# Side-chain preferences of a nanobody against a DUF2283 protein

A strand-borne glutamate, sharing its surface with several hydrophobic side chains, distinguishes this site on the DUF2283 domain-containing protein of Corynebacterium aquilae. All structures and binding outcomes described here are computational predictions rather than measurements.

Target sequence: MSFHVTQNTELDVAYIQLNSNPIAQSREIGQTLIVDVDKFDQAVGVELLSLSHIPLPEDIEKLAHVNKNDVAQLKMGLQTIQRSSVSSGSPTNRSRVDATTQTPTLDPC

Starting nanobody: QVQLVESGGRLVQTGGSLRLSCAASGDISNIYYVGWFRQAPGKEREFVAAIHWGIGITYYADSVAGRFTISRDNAKNTVALQMNSLKPEDTAIYYCAAFDVRDPDPDYDYWGQGTQVTVSS

This is the structural model for those sequences.
């Protein structure tokens, strides 16, 4: 499994990696998201360009093709970013933010 | 492999302007950020500005926002930093870097050798 979340406090960005498929292109969605897609236009990862405004999972799903098997991971990744804070002493410091075993707070039903 | 070479650093007066350039040799992935960091004597290296190589979104440290402008030329594999309204506290060695925010290991980042900028009072 290649799911993970990273944050970079210098850029005020975060990345949710959904799967390990090769990235064929990156698509900017509005001013707040980049979605990396494979050659079938399926999401591989989501880059959040501002930690001040975390999108809803359904907003991303409406604007990008997210594999059914990755939807729960997308929701968990967004929740994890909303809770985490990361400090850094390095100019390019990036931190892996582990998804927790907590039940997601988003209503699944 | 990517190699980065900075140029354009020199001595300038307070309030002056300077343009730095970073030439890349090699293929920069569209998912990389390319940007500038600086290090003053006795201080840690700090972020200055970055641009997303693929889509061109830019980021600036608060200390330089409104004074510095980063730009890219993907056809020439270059990134430039236009520095206006320079202050003595901008004195530093300026480094070009390329990095991937998806990868938590900074050992895979690329760095240039640095170019000295000195701002006299």
């Amino acid at each position: 499994m290649s799911f993970h979340v990273t944050q970079n406090t210098e850029l005020d960005v975060a990345y949710i990696q959904l799967n390990s498929n090769p990235i064929a292109q990156s698509r900017e969605i509005g001013q707040t998201l980049i979605v990396d897609v494979d050659k079938f236009d399926q999401a591989v990862g989501v880059e959040l360009l501002s930690l001040s405004h975390i999108p809803l999972p359904e907003d991303i799903e409406k604007l990008a093709h997210v594999n059914k098997n990755d939807v729960a991971q997308l929701k968990m990744g967004l929740q994890t970013i909303q809770r985490s804070s990361v400090s850094s002493g390095s100019p390019t410091n990036r931190s892996r933010v582990d998804a927790t075993t907590q039940t997601p707070t988003l209503d699944p039903c | 492999q990517v190699q980065l070479v900075e140029s354009g650093g020199r001595l300038v007066q307070t309030g002056g302007s300077l343009r730095l350039s970073c030439a890349a040799s090699g293929d920069i992935s569209n998912i990389y950020y390319v940007g500038w960091f600086r290090q003053a004597p006795g201080k840690e290296r700090e972020f200055v500005a970055a641009i997303h190589w693929g889509i061109g979104i830019t980021y600036y440290a608060d200390s330089v926002a409104g004074r510095f402008t980063i730009s890219r030329d993907n056809a020439k594999n270059t990134v430039a930093l236009q520095m206006n309204s320079l202050k003595p506290e901008d004195t530093a060695i300026y480094y070009c870097a390329a990095f991937d925010v998806r990868d938590p290991d900074p050992d895979y980042d690329y760095w240039g050798q640095g170019t000295q900028v000195t701002v006299s009072s």

Numbering is sequential along each chain, not by an antibody scheme. Each step mutates the parent sequence, the best nanobody so far, and only favorable steps are carried forward.

## 1. Arginine 102 to threonine

In CDR3, Arg102 rests against target Tyr15 and Ile23 and makes a backbone hydrogen bond to His4. The mutation is computed to be unfavorable. No reliable pose emerges, but threonine may be too short to reproduce that packing.

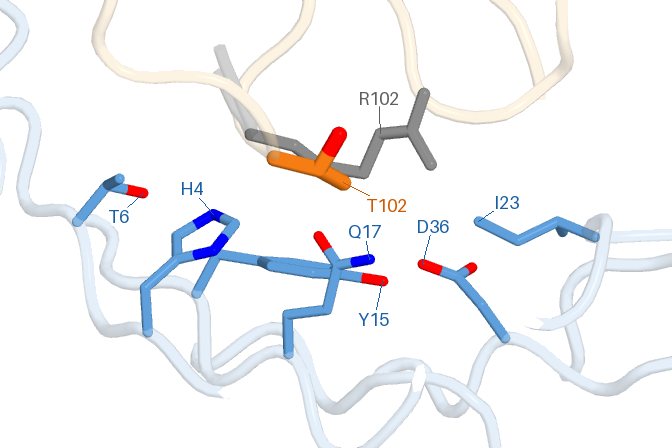
Arginine 102 (gray) to threonine (orange), with target residues including His4, Tyr15 and Ile23 in blue. Here and below, any dashes link polar atoms that lie close in one sampled model; the description keeps to bonds found in a majority of the models.

## 2. Aspartate 100 to tyrosine, aspartate 109 to glutamine

Both CDR3 aspartates engage target Arg94, Asp100 through a backbone hydrogen bond and Asp109 through a salt bridge. Replacing them is computed to be unfavorable, and the pose becomes uncertain. Lost charge pairing is plausible, although neither mutation is isolated.

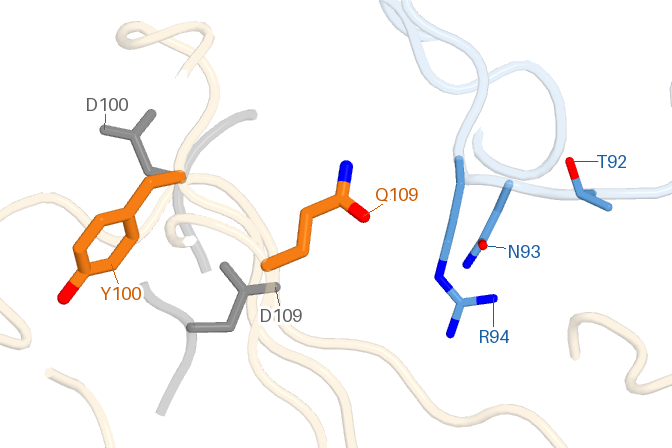
Aspartate 100 to tyrosine and aspartate 109 to glutamine, with target Thr92, Asn93 and Arg94.

## 3. Isoleucine 57 to valine, tyrosine 59 to aspartate

In CDR2, Ile57 contacts target Glu28 and Leu49, while Tyr59 covers target Leu11 and Val13. The pair is computed to be neutral. Valine keeps both partners, whereas aspartate keeps only Leu11. New polar contacts, from binder Tyr32 to target Glu47 and binder Arg102 to target Asp36, may offset the reduced packing.

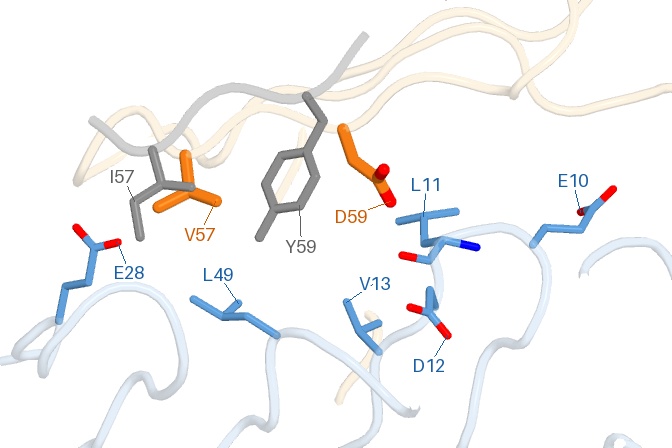
Isoleucine 57 to valine and tyrosine 59 to aspartate, with target Leu11, Val13, Glu28 and Leu49.

## 4. Tyrosine 33 to glycine, proline 104 to tyrosine

Tyr33 of CDR1 lies against target Leu11 and Glu47, hydrogen-bonding to the latter, and Pro104 of CDR3 touches target Thr6. This step is computed to be strongly unfavorable and yields no dependable pose. Glycine may leave a cavity, and losing proline may loosen CDR3.

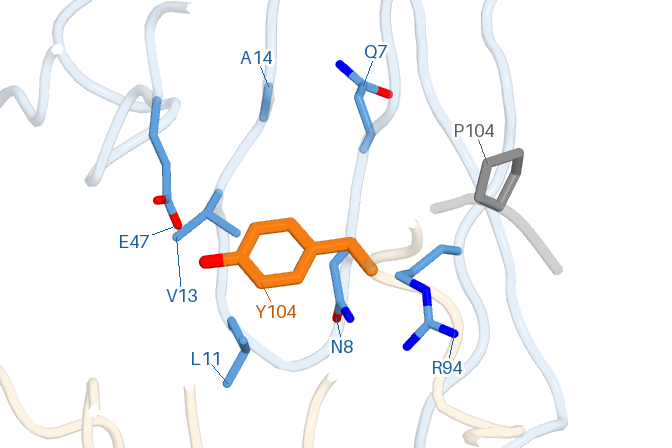
Proline 104 to tyrosine, laid onto the parent's pose, with target Gln7, Asn8 and Arg94.

## 5. Isoleucine 55 to histidine, valine 101 to aspartate

Ile55 of CDR2 meets target Glu28 and Ile34, and Val101 of CDR3 forms a backbone hydrogen bond with target Thr6. Together the mutations are computed to be strongly unfavorable. The complex is too uncertain to interpret, though a new carboxylate near target Glu47 could be repelled.

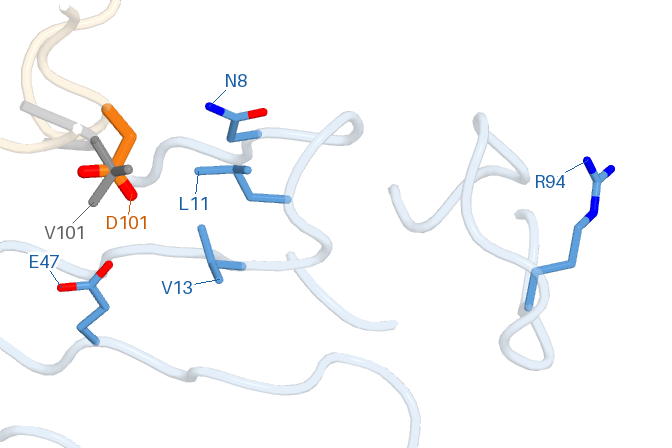
Valine 101 to aspartate, with target Asn8, Val13 and Glu47.

## 6. Tyrosine 33 to threonine, aspartate 109 to glutamine

Binder Tyr33 contacts target Leu11 and Glu47, while binder Asp109 pairs with target Arg94. The result is computed to be unfavorable, with no trustworthy placement. Threonine probably lacks the reach of tyrosine, but removing the salt bridge could also contribute.

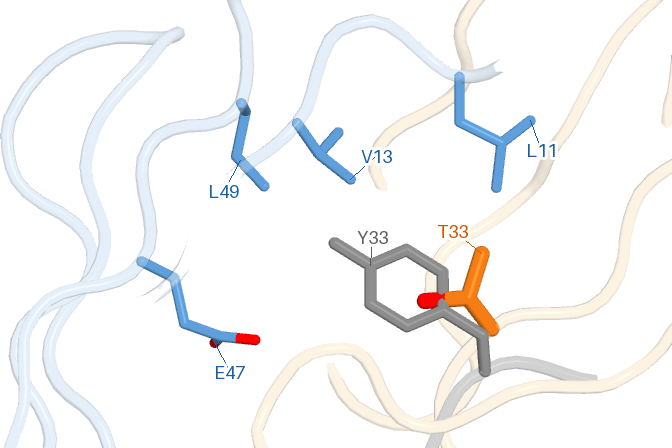
Tyrosine 33 to threonine, with target Leu11, Val13, Glu47 and Leu49.

## 7. Arginine 102 to methionine, proline 104 to tyrosine

These CDR3 residues between them touch target His4, Thr6, Tyr15 and Ile23. Their replacement is computed to be strongly unfavorable and leaves the pose unresolved. Methionine is long but uncharged, and tyrosine is bulkier and less constrained than proline; either difference might matter.

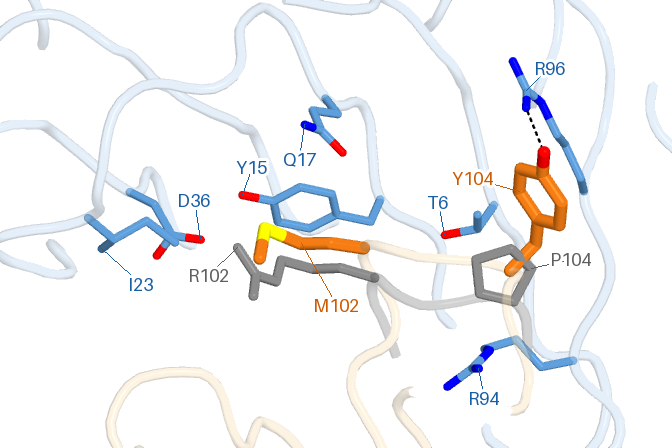
Arginine 102 to methionine and proline 104 to tyrosine, with target Thr6, Tyr15 and Asp36.

## 8. Tyrosine 32 to arginine, aspartate 105 to asparagine

Tyr32 of CDR1 has no persistent partner, and Asp105 of CDR3 only grazes target Arg94. The combination is computed to be favorable and becomes the parent sequence.

In a shifted pose, Arg32 forms salt bridges with target Asp36 and Glu47 and a hydrogen bond with Ser26, while binder Asn105 stays peripheral. Binder Arg102 also trades target Ile23 for a salt bridge to Asp36. Charge complementarity is the likely benefit, since arginine's broad, positive head can engage two carboxylates, although this step alone cannot separate the mutations.

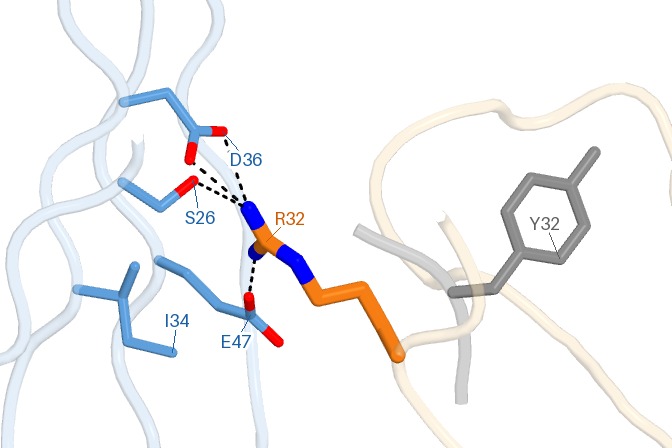
Tyrosine 32 to arginine, with target Ser26, Ile34, Asp36 and Glu47.

## 9. Aspartate 107 to glutamate

Asp107 of CDR3 makes no lasting contact with the target. Lengthening it is computed to be neutral. Glutamate likewise finds no partner and preserves the charge, which probably explains the indifference.

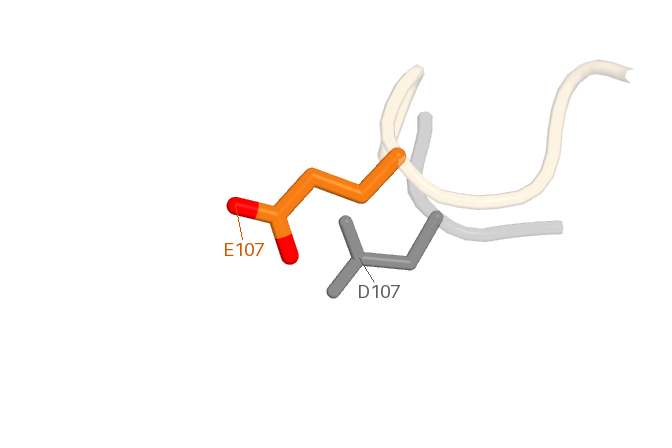
Aspartate 107 to glutamate, with no target residue near enough to draw.

## 10. Arginine 32 to isoleucine, valine 101 to leucine

Binder Arg32 engages target Ser26, Asp36 and Glu47, and binder Val101 now sits against target Asn8, Val13 and Glu47 while bonding to Thr6. The step is computed to be unfavorable. Leucine keeps the backbone bond and reaches target Gln7, Ala14 and Tyr15, but isoleucine merely brushes Glu47. The missing salt bridges are the likelier cause.

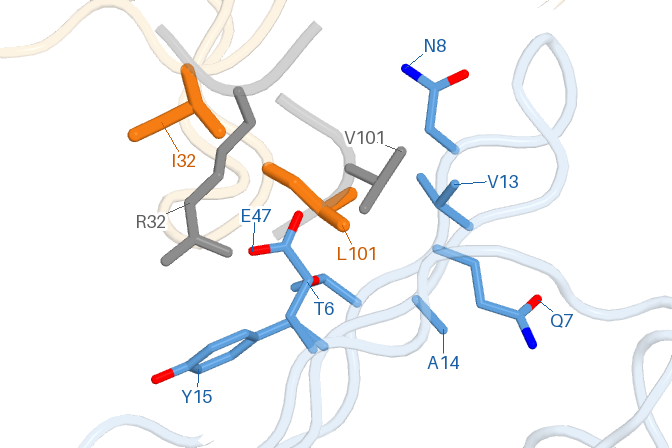
Arginine 32 to isoleucine and valine 101 to leucine, with target Thr6, Tyr15 and Glu47.

## 11. Isoleucine 57 to leucine, arginine 102 to leucine

Binder Ile57 touches target Gln31 and Leu49, and binder Arg102 engages target His4, Tyr15 and Asp36. Two leucines here are computed to be strongly unfavorable. Without a credible pose, suspicion falls on arginine's loss as the larger chemical change.

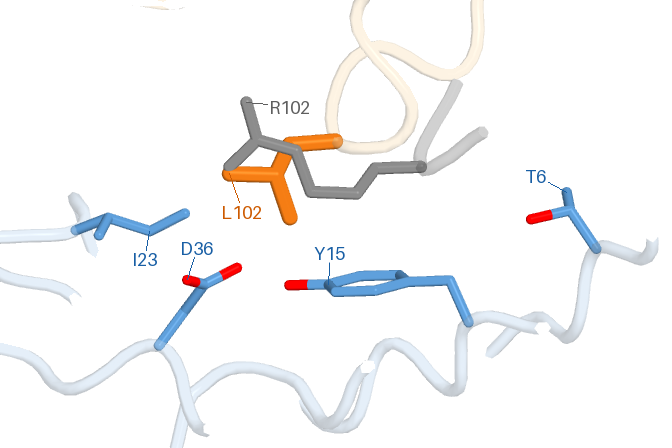
Arginine 102 to leucine, laid onto the parent's pose, with target Tyr15, Ile23 and Asp36.

## 12. Arginine 102 to tyrosine, asparagine 105 to tryptophan

Binder Arg102 holds the same three partners, whereas Asn105 scarcely reaches target Arg94. The aromatic pair is computed to be strongly unfavorable, and no settled complex is predicted. Two large rings may be hard to accommodate in this part of CDR3.

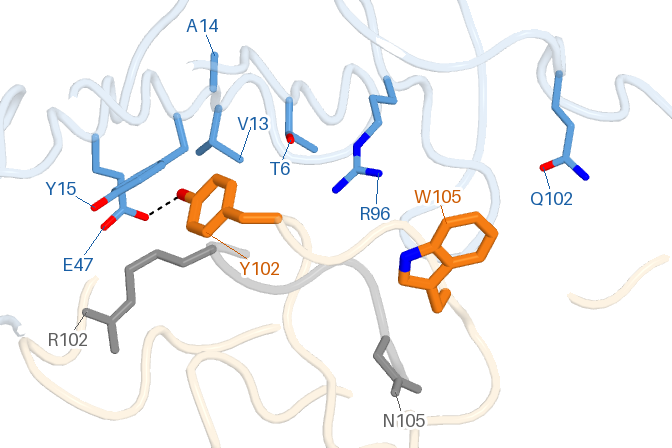
Arginine 102 to tyrosine and asparagine 105 to tryptophan, with target Thr6, Tyr15 and Arg96.

## 13. Tyrosine 33 to aspartate, glycine 54 to asparagine

Binder Tyr33 covers target Leu11 and hydrogen-bonds to Glu47; Gly54 of CDR2 lightly touches target Glu28. These mutations are computed to be unfavorable. The pose moves, asparagine meets target Ile34, and aspartate pairs with target Arg94 but lies close to Glu47. Repulsion and the missing ring probably outweigh the new salt bridge.

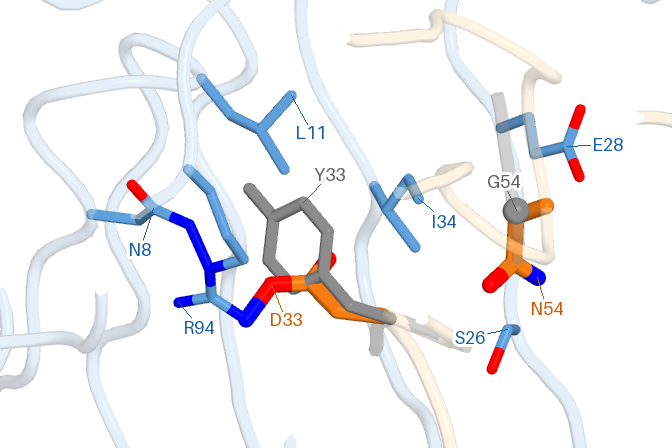
Tyrosine 33 to aspartate and glycine 54 to asparagine, with the old binder laid onto the new pose, beside target Leu11, Ile34 and Arg94.

## 14. Isoleucine 55 to threonine

Binder Ile55 leans on target Glu28 and Ile34. The smaller, polar threonine is computed to be neutral. It retains only Glu28, while framework Phe37 and Arg45 gain contacts around target Pro91, possibly in compensation.

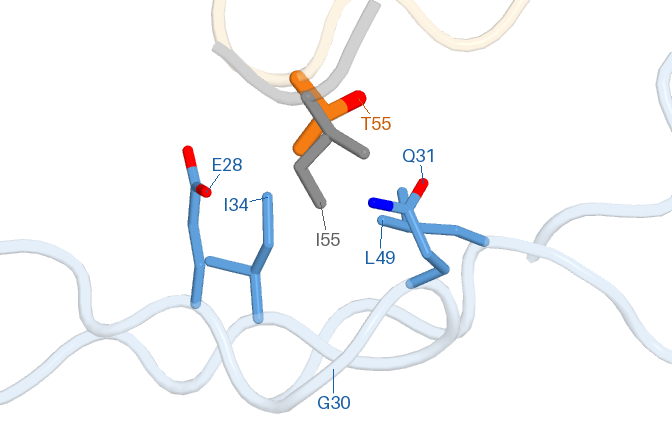
Isoleucine 55 to threonine, with target Glu28, Ile34 and Leu49.

## 15. Isoleucine 55 to leucine, asparagine 105 to valine

Binder Ile55 again starts against target Glu28 and Ile34, with binder Asn105 at the fringe of target Arg94. The variant is computed to be unfavorable. Both new residues keep those contacts, so there is no clear explanation, although binder Ile57 parts from target Leu49.

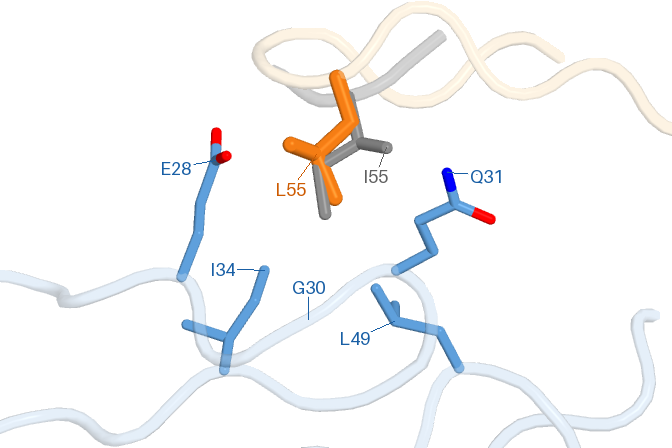
Isoleucine 55 to leucine, with target Glu28, Ile34 and Leu49.

## 16. Arginine 102 to leucine

Binder Arg102 bonds to target His4, lies on Tyr15 and pairs with Asp36. Leucine alone is computed to be strongly unfavorable. It takes over the backbone bond to target Thr6 and the contact with Val13, both lost by binder Val101. This suggests that CDR3 slips by one residue to bury the leucine. The mutation could by itself account for step 11.

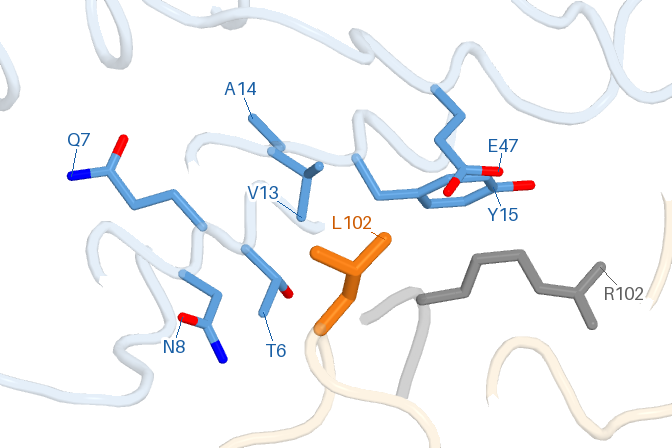
Arginine 102 to leucine, with target Thr6, Val13, Tyr15 and Glu47.

## 17. Asparagine 105 to aspartate

Binder Asn105 has only marginal contact with target Arg94. Restoring aspartate is computed to be neutral, despite a new backbone hydrogen bond to that residue. Because this variant differs from the starting nanobody only by Arg32, it assigns the gain in step 8 to the arginine.

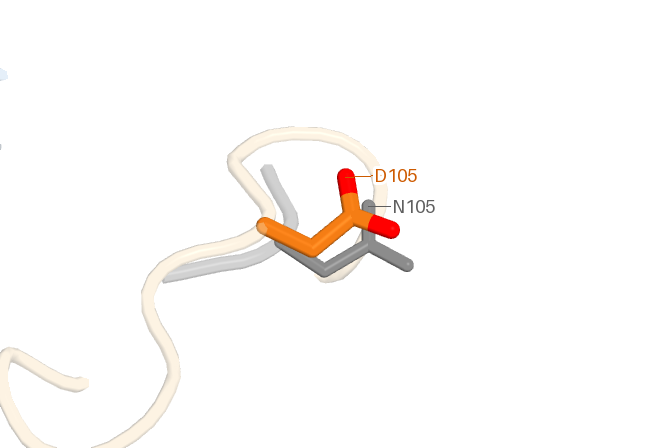
Asparagine 105 to aspartate, with no target residue close enough to show.

## 18. Valine 101 to isoleucine

Binder Val101 bonds through its backbone to target Thr6 and contacts Asn8, Val13 and Glu47. Adding one carbon is computed to be strongly favorable, and the mutation joins the parent sequence.

Isoleucine keeps target Thr6 and Glu47 and exchanges the other partners for Gln7, Ala14 and Tyr15. Binder His52 gains a hydrogen bond to target Glu47, although binder Arg32 releases target Ser26 and binder Arg102 loses its salt bridge. Isoleucine probably fills the space better while retaining valine's strand-favoring β-branch. Leucine made similar contacts in step 10, where losing Arg32 may have masked any benefit.

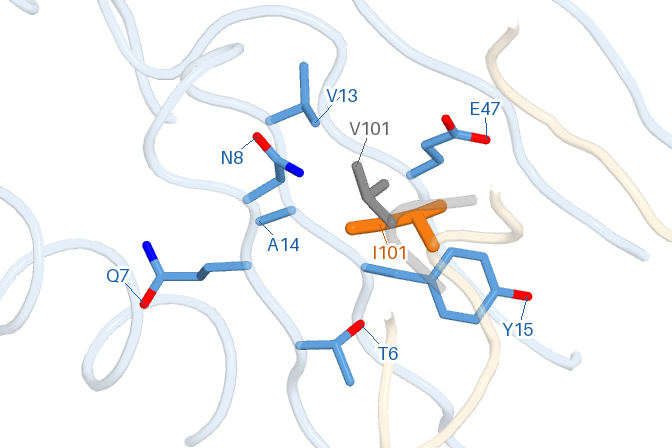
Valine 101 to isoleucine, with target Thr6, Gln7, Ala14, Tyr15 and Glu47.

## What the target asks of a binder

The best design carries tyrosine 32 to arginine, valine 101 to isoleucine and the apparently incidental aspartate 105 to asparagine. Its predicted binding is far better than that of the starting nanobody.

Final sequence: QVQLVESGGRLVQTGGSLRLSCAASGDISNIRYVGWFRQAPGKEREFVAAIHWGIGITYYADSVAGRFTISRDNAKNTVALQMNSLKPEDTAIYYCAAFDIRDPNPDYDYWGQGTQVTVSS

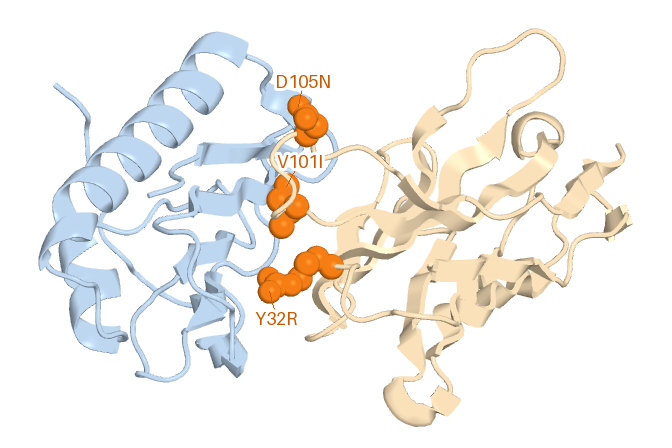
The final complex, with the target pale blue, the binder pale orange and the mutated side chains as orange spheres.

The predictions favor a binder that surrounds target Glu47. Arginine at position 32 pairs with it and with target Asp36, while binder Tyr33 and His52 supply hydrogen bonds. In CDR3, they favor isoleucine at 101 and arginine at 102, which make backbone bonds to target Thr6 and His4 and both lie against Tyr15. Aromatic and aliphatic residues, including binder Phe47, Ile57, Tyr59 and Phe99, cover the target's hydrophobic Leu11, Val13 and Leu49.

Binder positions 55, 57, 59, 105 and 107 tolerate certain substitutions without predicted gain. The predictions argue most clearly against replacing Arg102. With less certainty, because those mutations came in pairs, they also disfavor removing Arg32, Tyr33 or Asp109, and placing acidic side chains at 33 or 101, beside the target's glutamate.